# A minibinder against a Uma2 family endonuclease

The target was a Uma2 family endonuclease from Chitinophagaceae, a protein with the restriction endonuclease fold. The sequence used may represent a single domain.

Target sequence: MGRPAIKVFSEVEYLALERKSSEKHFFYNGEIYAMAGASYEHNVIEDNLRLSIGNHLKGKSCRSFGCNLRMQVPGHSFYTYPDIMVICGDPVFRTDTFDTVTNPTILVEILSEGTADYDKGLKFDLYRYFQSLQEYVLVDSRKQHVLVYSRNDNGSWTMVEYKEAADRFRLHSIDLELSLADCYTGLNLPAA

The site lay mostly near the target's N-terminus, where a loop, a helix and neighboring strands offered a mix of hydrophobic and charged side chains. The 63-residue binder met it with an N-terminal loop and two helices.

Starting binder: QEFRFSPFYSRRFLRRMAEFMEYIIEELREQIEKAKDPEERRRLMERLRRIEEKLREVEEALR

Predicted starting complex, target first:
Amino acid sequence: MGRPAIKVFSEVEYLALERKSSEKHFFYNGEIYAMAGASYEHNVIEDNLRLSIGNHLKGKSCRSFGCNLRMQVPGHSFYTYPDIMVICGDPVFRTDTFDTVTNPTILVEILSEGTADYDKGLKFDLYRYFQSLQEYVLVDSRKQHVLVYSRNDNGSWTMVEYKEAADRFRLHSIDLELSLADCYTGLNLPAA
Amino acid sequence: QEFRFSPFYSRRFLRRMAEFMEYIIEELREQIEKAKDPEERRRLMERLRRIEEKLREVEEALR
């Protein structure tokens, strides 16, 4: 985006509309976008992962959240709701808010037919601006396939693909190992 | 690059968006009348045009 676009809505205007809405919308550079509904498979995967992550985090200094906690990418006009968010330590709120966080440690997105390219591409480009972010996890809801992007000590990112039934991956920032079975229990999705 | 989803807003949200845009339009018109700096007035007028265009799109979707 080298050329300024003329924005329809300000960030303040988006938040005013969004706080009164019964449905979720994401915001990018002056435009408000509807968020797609979640399939049964999406909901099963979300439940499986929330249970595994939540049980692991008991008594620790991190907390997980479902899809109803809004976040804003610092320094960017981008507001959205990830499927799962982990925050380690205290939440940091956007200036003048108590409902919009800026410091996720882990983000999990469950991919659907309409969102996969967006989740892999532009969304990850924006999420890398979170200085707190250590892992970005993409879990496909149509096939048994997981991508894990992990932040390295030098600021680079490593991507690893998991698609075999016996595969396990580690969320280093919370010291949790998960299997594809942990994601897909109760579903009969095809192999990737 | 512009996000291109196929977003289908609910009719309830479209109505609320239209009402909110009407409020914004009224506020912008007042600000334009009071603006002393020609550059500020120009920016406000351009924003007014954009919101009026968006309102027409929303009203068309509600038909």
């Amino acid at each position: 985006m080298g050329r300024p676009a003329i924005k329809v809505f300000s960030e303040v205007e988006y938040l005013a509309l969004e706080r009164k809405s019964s449905e979720k919308h994401f915001f990018y550079n002056g435009e408000i976008y509807a968020m797609a509904g979640a399939s049964y498979e999406h909901n099963v995967i979300e439940d499986n992962l929330r249970l595994s992550i939540g049980n692991h985090l008991k008594g620790k200094s991190c907390r997980s959240f479902g899809c109803n906690l809004r976040m804003q990418v610092p320094g960017h006009s981008f507001y959205t709701y990830p499927d799962i968010m982990v925050i380690c330590g205290d939440p940091v709120f956007r200036t003048d808010t108590f409902d919009t966080v800026t410091n996720p440690t882990i983000l999990v997105e469950i991919l659907s037919e309409g969102t996969a390219d967006y989740d892999k591409g532009l969304k990850f480009d924006l999420y890398r601006y979170f200085q707190s972010l250590q892992e970005y996890v993409l879990v496909d809801s149509r096939k048994q396939h997981v991508l894990v992007y992990s932040r390295n000590d030098n600021g680079s990112w490593t991507m690893v693909e998991y698609k075999e039934a016996a595969d396990r991956f580690r969320l280093h920032s919370i010291d949790l190992e998960l299997s594809l079975a942990d994601c897909y229990t109760g579903l009969n999705l095809p192999a990737a | 690059q512009e996000f291109r989803f196929s977003p289908f807003y609910s009719r309830r949200f479209l109505r609320r968006m239209a009402e909110f845009m009407e409020y914004i339009i009224e506020e912008l018109r007042e600000q334009i009348e009071k603006a002393k700096d020609p550059e500020e007035r120009r920016r406000l007028m351009e924003r007014l045009r954009r919101i009026e265009e968006k309102l027409r799109e929303v009203e068309e979707a509600l038909r």

Every verdict on binding came from a prediction, and the structures too were computed rather than measured. In each trial, a script mutated the incumbent, meaning the best binder so far, and the variant was compared with it.

## The first helix and the N-terminal loop

Trial 1 combined I24V and E46Q. Binder I24 lay against target F9 and E13, and binder E46 against target I6. The variant was a poorer predicted binder. Glutamine kept the I6 contact, whereas the shorter valine lost F9 and only grazed E13. Reduced packing may have contributed, but neither mutation was tested alone.

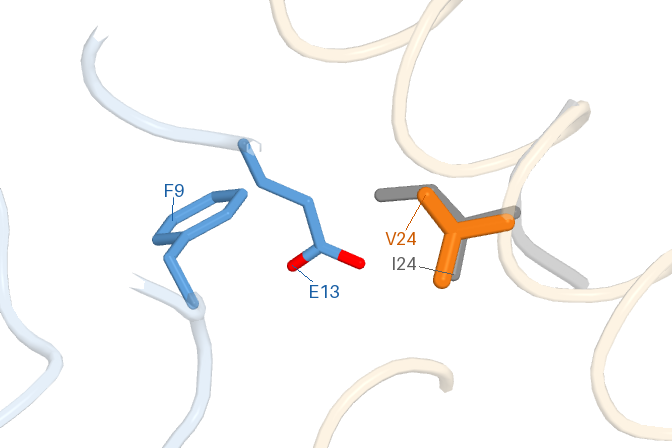
I24V beside target F9 and E13, with the old side chain in gray, the new one in orange and target residues in blue. The close-ups each come from a single predicted structure, whose polar contacts are dashed; only those that persist from model to model count as bonds in the text.

Trial 2 made F5M, S10N, R16D and E46I. Binder F5 had touched target F26, S10 had hydrogen-bonded to target E23, and R16 and E46 had rested on target K20 and I6. The result was a predicted loss. The new residues at 10 and 46 preserved their contacts, but methionine found no stable partner and aspartate merely brushed target L17. Either vacated contact could have mattered.

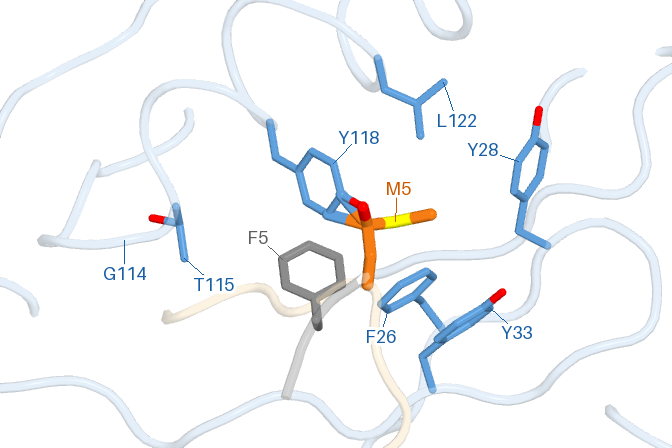
F5M near target F26, Y28 and Y33.

Trial 3 introduced F3V, P7R, F20I and I51L. Binder F3 nestled among target F26, Y28, Y33, F78, Y118 and L122, and binder F20 covered target E13 and L17. Binder P7 had no lasting contact, and I51 only skimmed target V8. This variant was far less likely to bind, by the model, and could not be placed reliably. Replacing two aromatic rings with smaller, branched side chains probably removed useful hydrophobic surface.

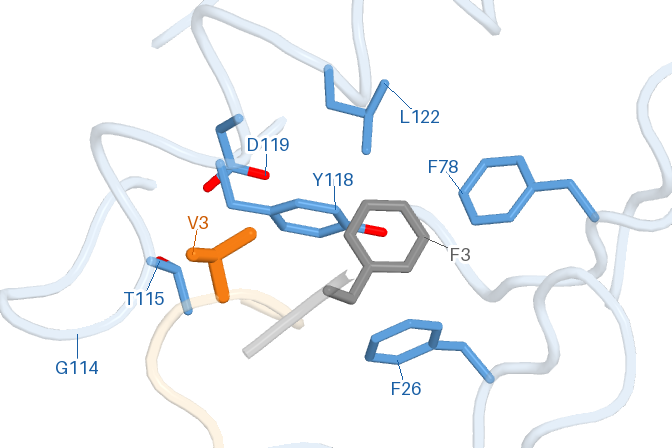
F3V laid onto the earlier pose, near target F26, F78, Y118 and L122.

Trial 4 tried E2L, F5T, F20D and M21Y. Binder E2 had no regular partner, F5 met target F26, F20 met target E13 and L17, and M21 met target F9. A large predicted loss followed, with no dependable binding geometry. One plausible cause was aspartate at 20, which would bring a negative charge beside target E13.

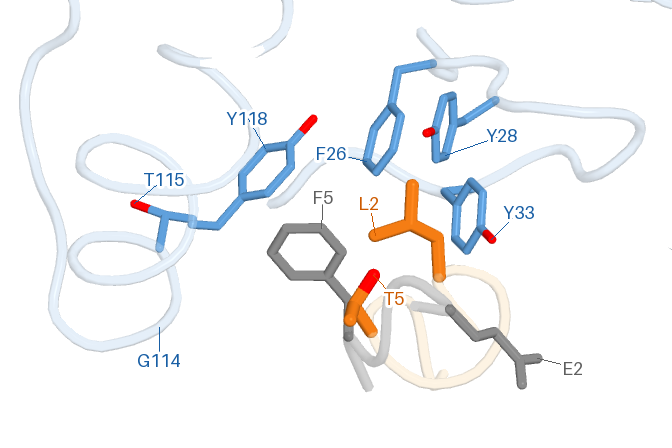
E2L and F5T laid onto the earlier pose, near target F26, Y28 and Y33.

Trial 5 brought together F3V, F13M, F20L and R50F. Besides changing binder F3 and F20 again, it replaced F13, which sat against target S21, H25 and I32, and R50, which touched target I6. The set was predicted to be very harmful, and the complex was left uncertain. The substitutes were all hydrophobic, suggesting that shape mattered as well as oiliness.

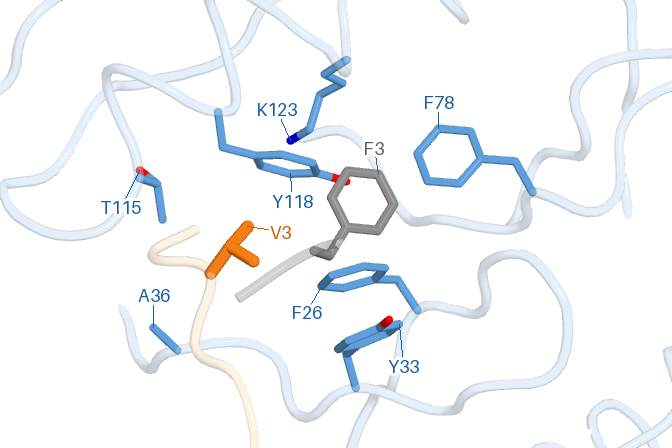
F3V laid onto the earlier pose, near target F26, Y33, F78 and Y118.

Trial 6 altered the binder's loop with F3Y, F5Y, F8L and Y9G. Binder F3 and F5 lay on the target's aromatic patch, and F8 grazed target A34. Binder Y9 contacted target H25, Y33 and A34 and hydrogen-bonded to the backbone of I32. Predicted binding fell. Tyrosine at 3 made no persistent contact, tyrosine at 5 met target Y33, and residues 8 and 9 only brushed A34. Binder F13 and M17 reached target L17, apparently too little to offset the loosened loop.

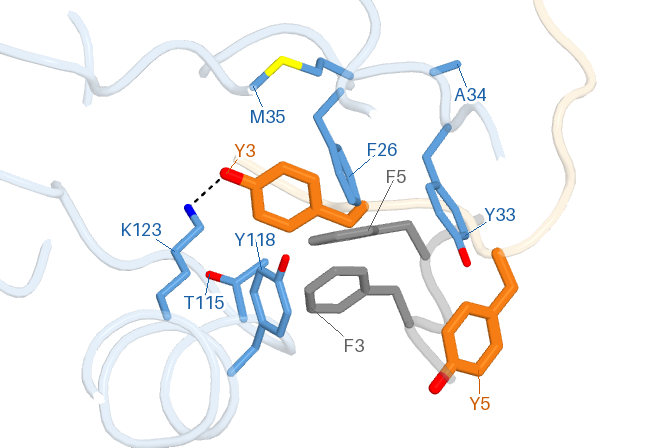
F3Y and F5Y near target F26, Y33 and Y118, with the old binder laid onto the new pose.

Trial 7 paired F13I with E46Q, changing the ring against target S21, H25 and I32 and the side chain on target I6. The variant was a much poorer predicted binder, with no trustworthy placement. Because E46Q had kept its contact in trial 1, suspicion fell mainly on isoleucine, whose branched shape could not mimic a flat ring.

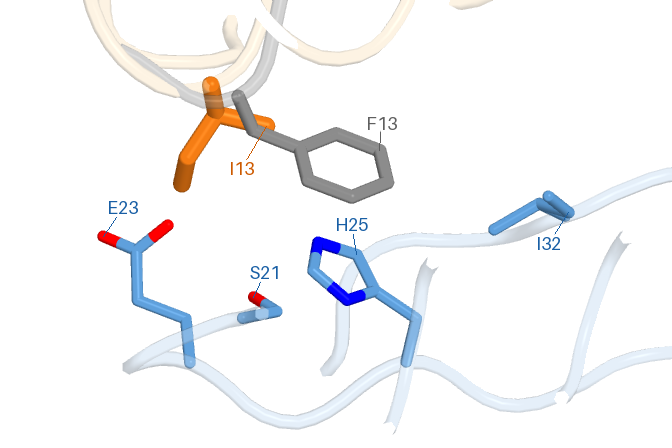
F13I laid onto the earlier pose, near target S21, H25 and I32.

Trial 8 made F3P, F8N, R16A and R47V. Binder F3, F8 and R16 had faced the target's aromatic patch, A34 and K20, respectively. Binder R47 had formed a hydrogen bond to the target V8 backbone and a salt bridge with target E13. The predicted loss was severe, and no clear pose emerged. Proline offered no aromatic ring and valine no polar group, so separate anchors may have gone at once. The starting design remained the incumbent.

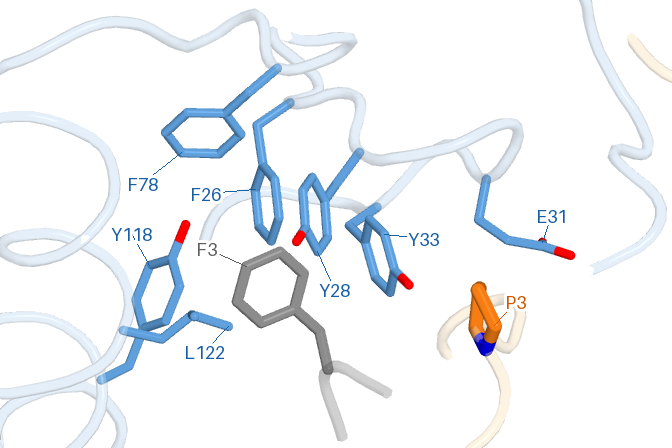
F3P laid onto the earlier pose, near target F26, Y28, Y33 and Y118.

## The surface around target L17

Trial 9 tested R16L alone, at a position where arginine leaned on target K20. The mutation was predicted to be helpful, and the variant became the incumbent. Leucine touched target L17, K20 and S21, while binder F13 gained target L17 and binder F20 gained target A16. Leucine probably extended the hydrophobic face of the helix, while also removing a positive charge near a lysine.

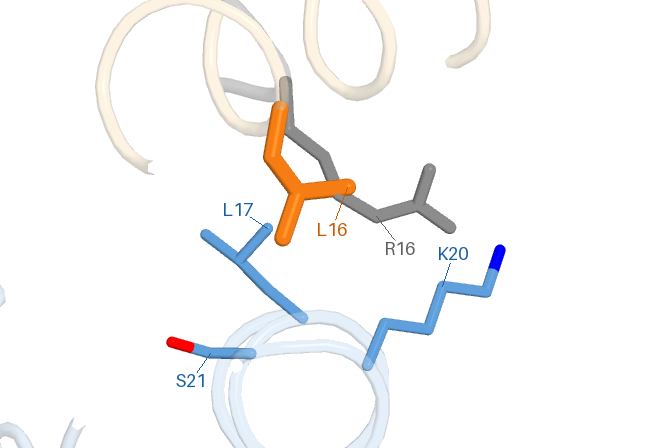
R16L beside target L17, K20 and S21.

Trial 10 made the single mutation F13M. The binder's phenylalanine now contacted target L17, S21, H25 and I32. By the model, the variant was much less likely to bind. Methionine retained only H25, the binder shifted, and its L16 lost target S21, although its Y9 gained target I32. A flexible chain apparently could not fill the space as the rigid ring had.

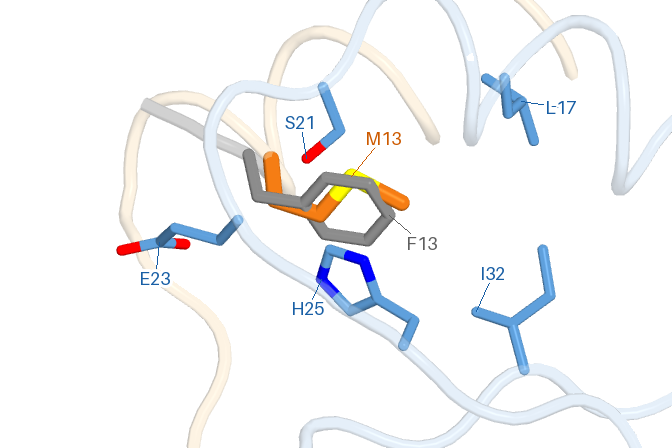
F13M among target L17, S21, H25 and I32.

## The second helix and the target's N-terminal loop

Trial 11 combined F8N, R43E, R50L and K54R. Binder F8 and R50 were only lightly touching target A34 and I6, and R43 had no consistent partner. Binder K54 lay on target V8 and formed a salt bridge with target E31. This was a predicted gain, and all four mutations entered the incumbent. In a shifted pose, binder L50 and R47 settled against target I6, and R54 kept the lysine's interactions. Residues 8 and 43 stayed peripheral. Better hydrophobic cover for I6 was a reasonable explanation, though no mutation was isolated.

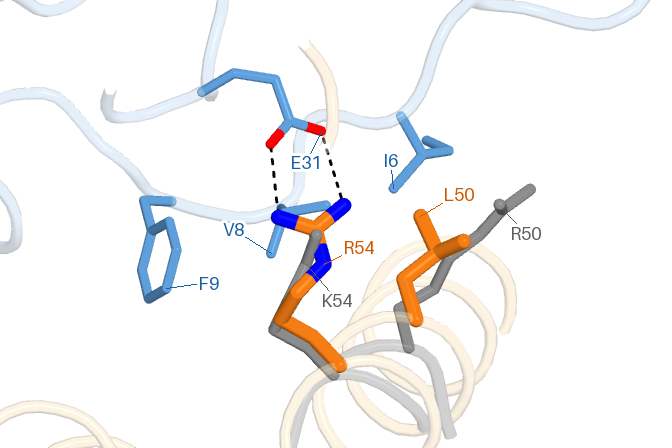
K54R and R50L beside target I6, V8, F9 and E31.

Trial 12 introduced F3A, Y9D, E46N and R47M. In the current pose, binder F3 touched target Y33, Y9 met target H25, A34 and the I32 backbone, and E46 touched target I6. Binder R47 engaged target I6, the K7 and V8 backbone, and E13. Together the mutations were predicted to be highly harmful, leaving the binder's position unresolved. The loop had lost aromatic surface, and methionine could not reproduce arginine's polar bonds; both probably counted.

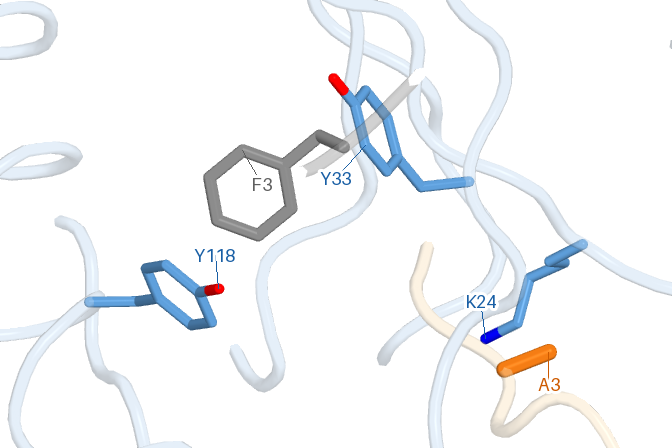
F3A laid onto the earlier pose, near target K24, Y33 and Y118.

Trial 13 paired I24V with R47H. Binder I24 lay against target F9 and E13, while R47 spanned the target's loop and E13. The variant was a better predicted binder, and both mutations were carried forward. Valine touched E13, and histidine hydrogen-bonded to E13 and the V8 backbone. Elsewhere, binder I51 reached target F9, and binder F3 regained target Y28 and L122. The compact histidine may have let the helix sit more snugly while still satisfying polar partners.

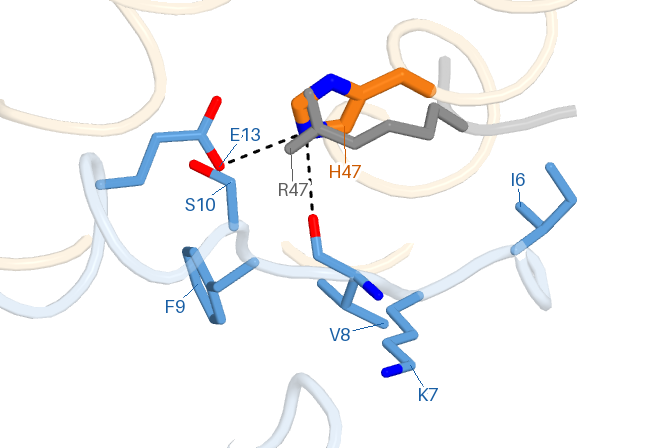
R47H beside target V8, F9 and E13.

## Where the helices meet the target

Trial 14 made S10A, F13P, L16R and L50S. Binder S10 hydrogen-bonded to target E23, F13 and L16 shared the surface around target L17 and S21, and L50 covered target I6. Predicted binding dropped sharply, and the model found no convincing arrangement. Every mutation threatened an existing contact, and proline could also have distorted the helix, so the cause could not be narrowed down.

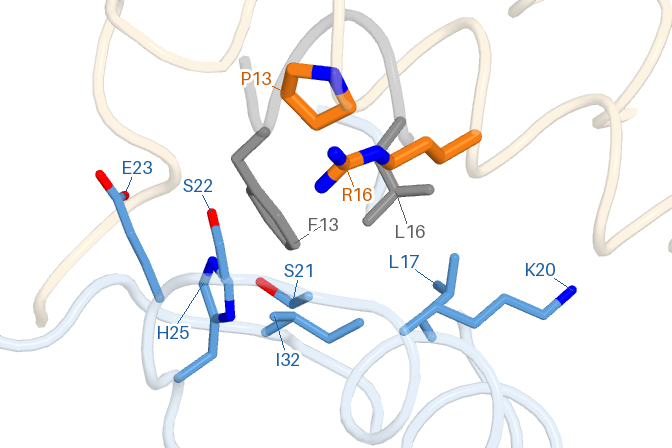
F13P and L16R laid onto the earlier pose, near target L17, K20, S21, H25 and I32.

Trial 15 applied H47R alone, replacing the histidine bonded to target E13 and the V8 backbone. The reversion was predicted to be harmful. Arginine recovered its salt bridge, its I6 contact and its bonds to the K7 and V8 backbone. However, binder I51 and R54 lost target F9, and binder F13 lost target L17. With V24 held constant, histidine was therefore preferred, probably because arginine's own interactions came at the expense of neighboring packing.

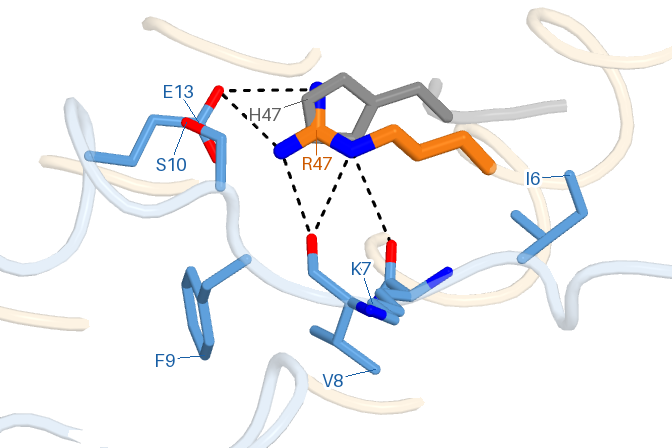
H47R beside target I6, K7, V8, F9 and E13.

Trial 16 tested R12E, where the binder's arginine hydrogen-bonded to target S22. The charge reversal was predicted to be harmless, with no clear gain, and the incumbent was retained. Glutamate kept the bond despite lying near the like-charged target E23. The position seemed to tolerate either charge.

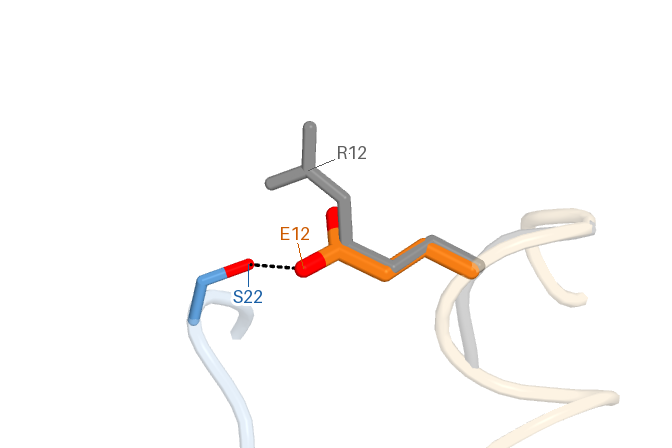
R12E beside target S22.

Trial 17 combined F13Y and F20H. Binder F13 contacted target L17, S21, H25 and I32, and binder F20 contacted target E13, A16 and L17. The outcome was a large predicted loss. Tyrosine no longer reached L17, and histidine exchanged A16 for target F9. Binder H47 gained target I6 but lost its V8 backbone bond, while binder L16 and V24 lost target S21 and E13. More polar rings may have suited this surface poorly, though their separate effects were unknown.

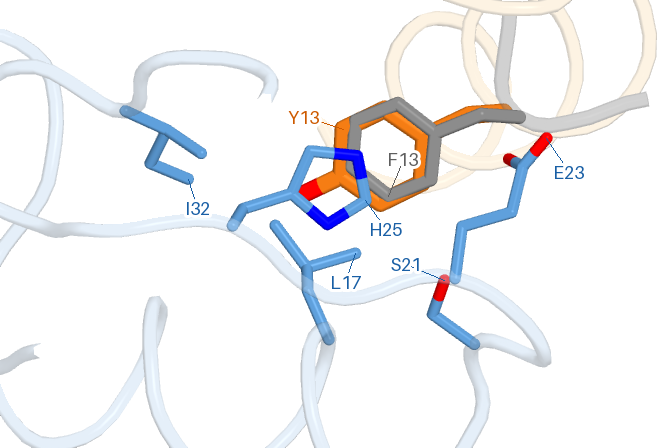
F13Y among target L17, S21, H25 and I32.

## What the site asked of a binder

The best design was the incumbent from trial 13, carrying F8N, R16L, I24V, R43E, R47H, R50L and K54R. It was a far better predicted binder than the start, and its interface was modelled with confidence.

Final binder: QEFRFSPNYSRRFLRLMAEFMEYVIEELREQIEKAKDPEERRELMEHLRLIEERLREVEEALR

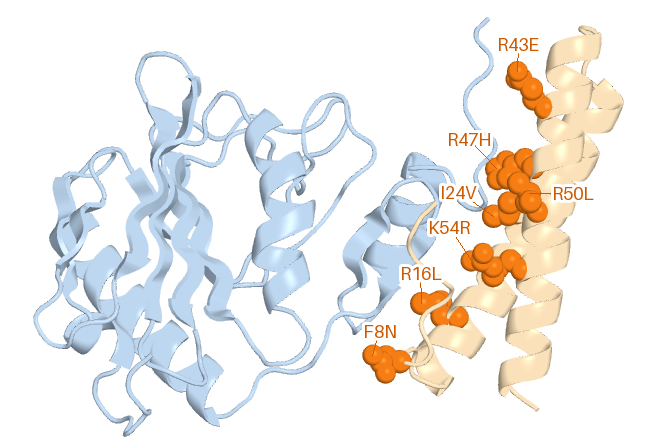
The final complex, with the target in pale blue, the binder in pale orange and side chains that differ from the start as orange spheres.

The predictions favored a hydrophobic face on the binder's first helix. The clearest preferences, each supported by a single mutation, were phenylalanine over methionine at 13, against target L17, S21, H25 and I32, and leucine over arginine at 16, beside target L17 and K20. Binder F20 extended this face over target A16, and M17 and M21 covered target F9.

In the binder's loop, the predictions favored keeping F3 against target Y28, Y33, Y118 and L122, and Y9 against target H25 and I32. Every variant replacing F3, Y9 or F20 was a predicted loss, although all carried other mutations. Binder S10 supplied a hydrogen bond to target E23, and position 12 accepted either charge.

On the second helix, the predictions favored histidine at 47, a compact hydrogen-bonding partner for target E13 and the V8 backbone. The preferred design also placed hydrophobic L50 and I51 against target I6, V8 and F9, and a positive charge at 54 beside target E31. The changes to avoid, by the model, were shrinking the aromatic anchors, making them more polar, and gaining a salt bridge at the cost of the surrounding packing.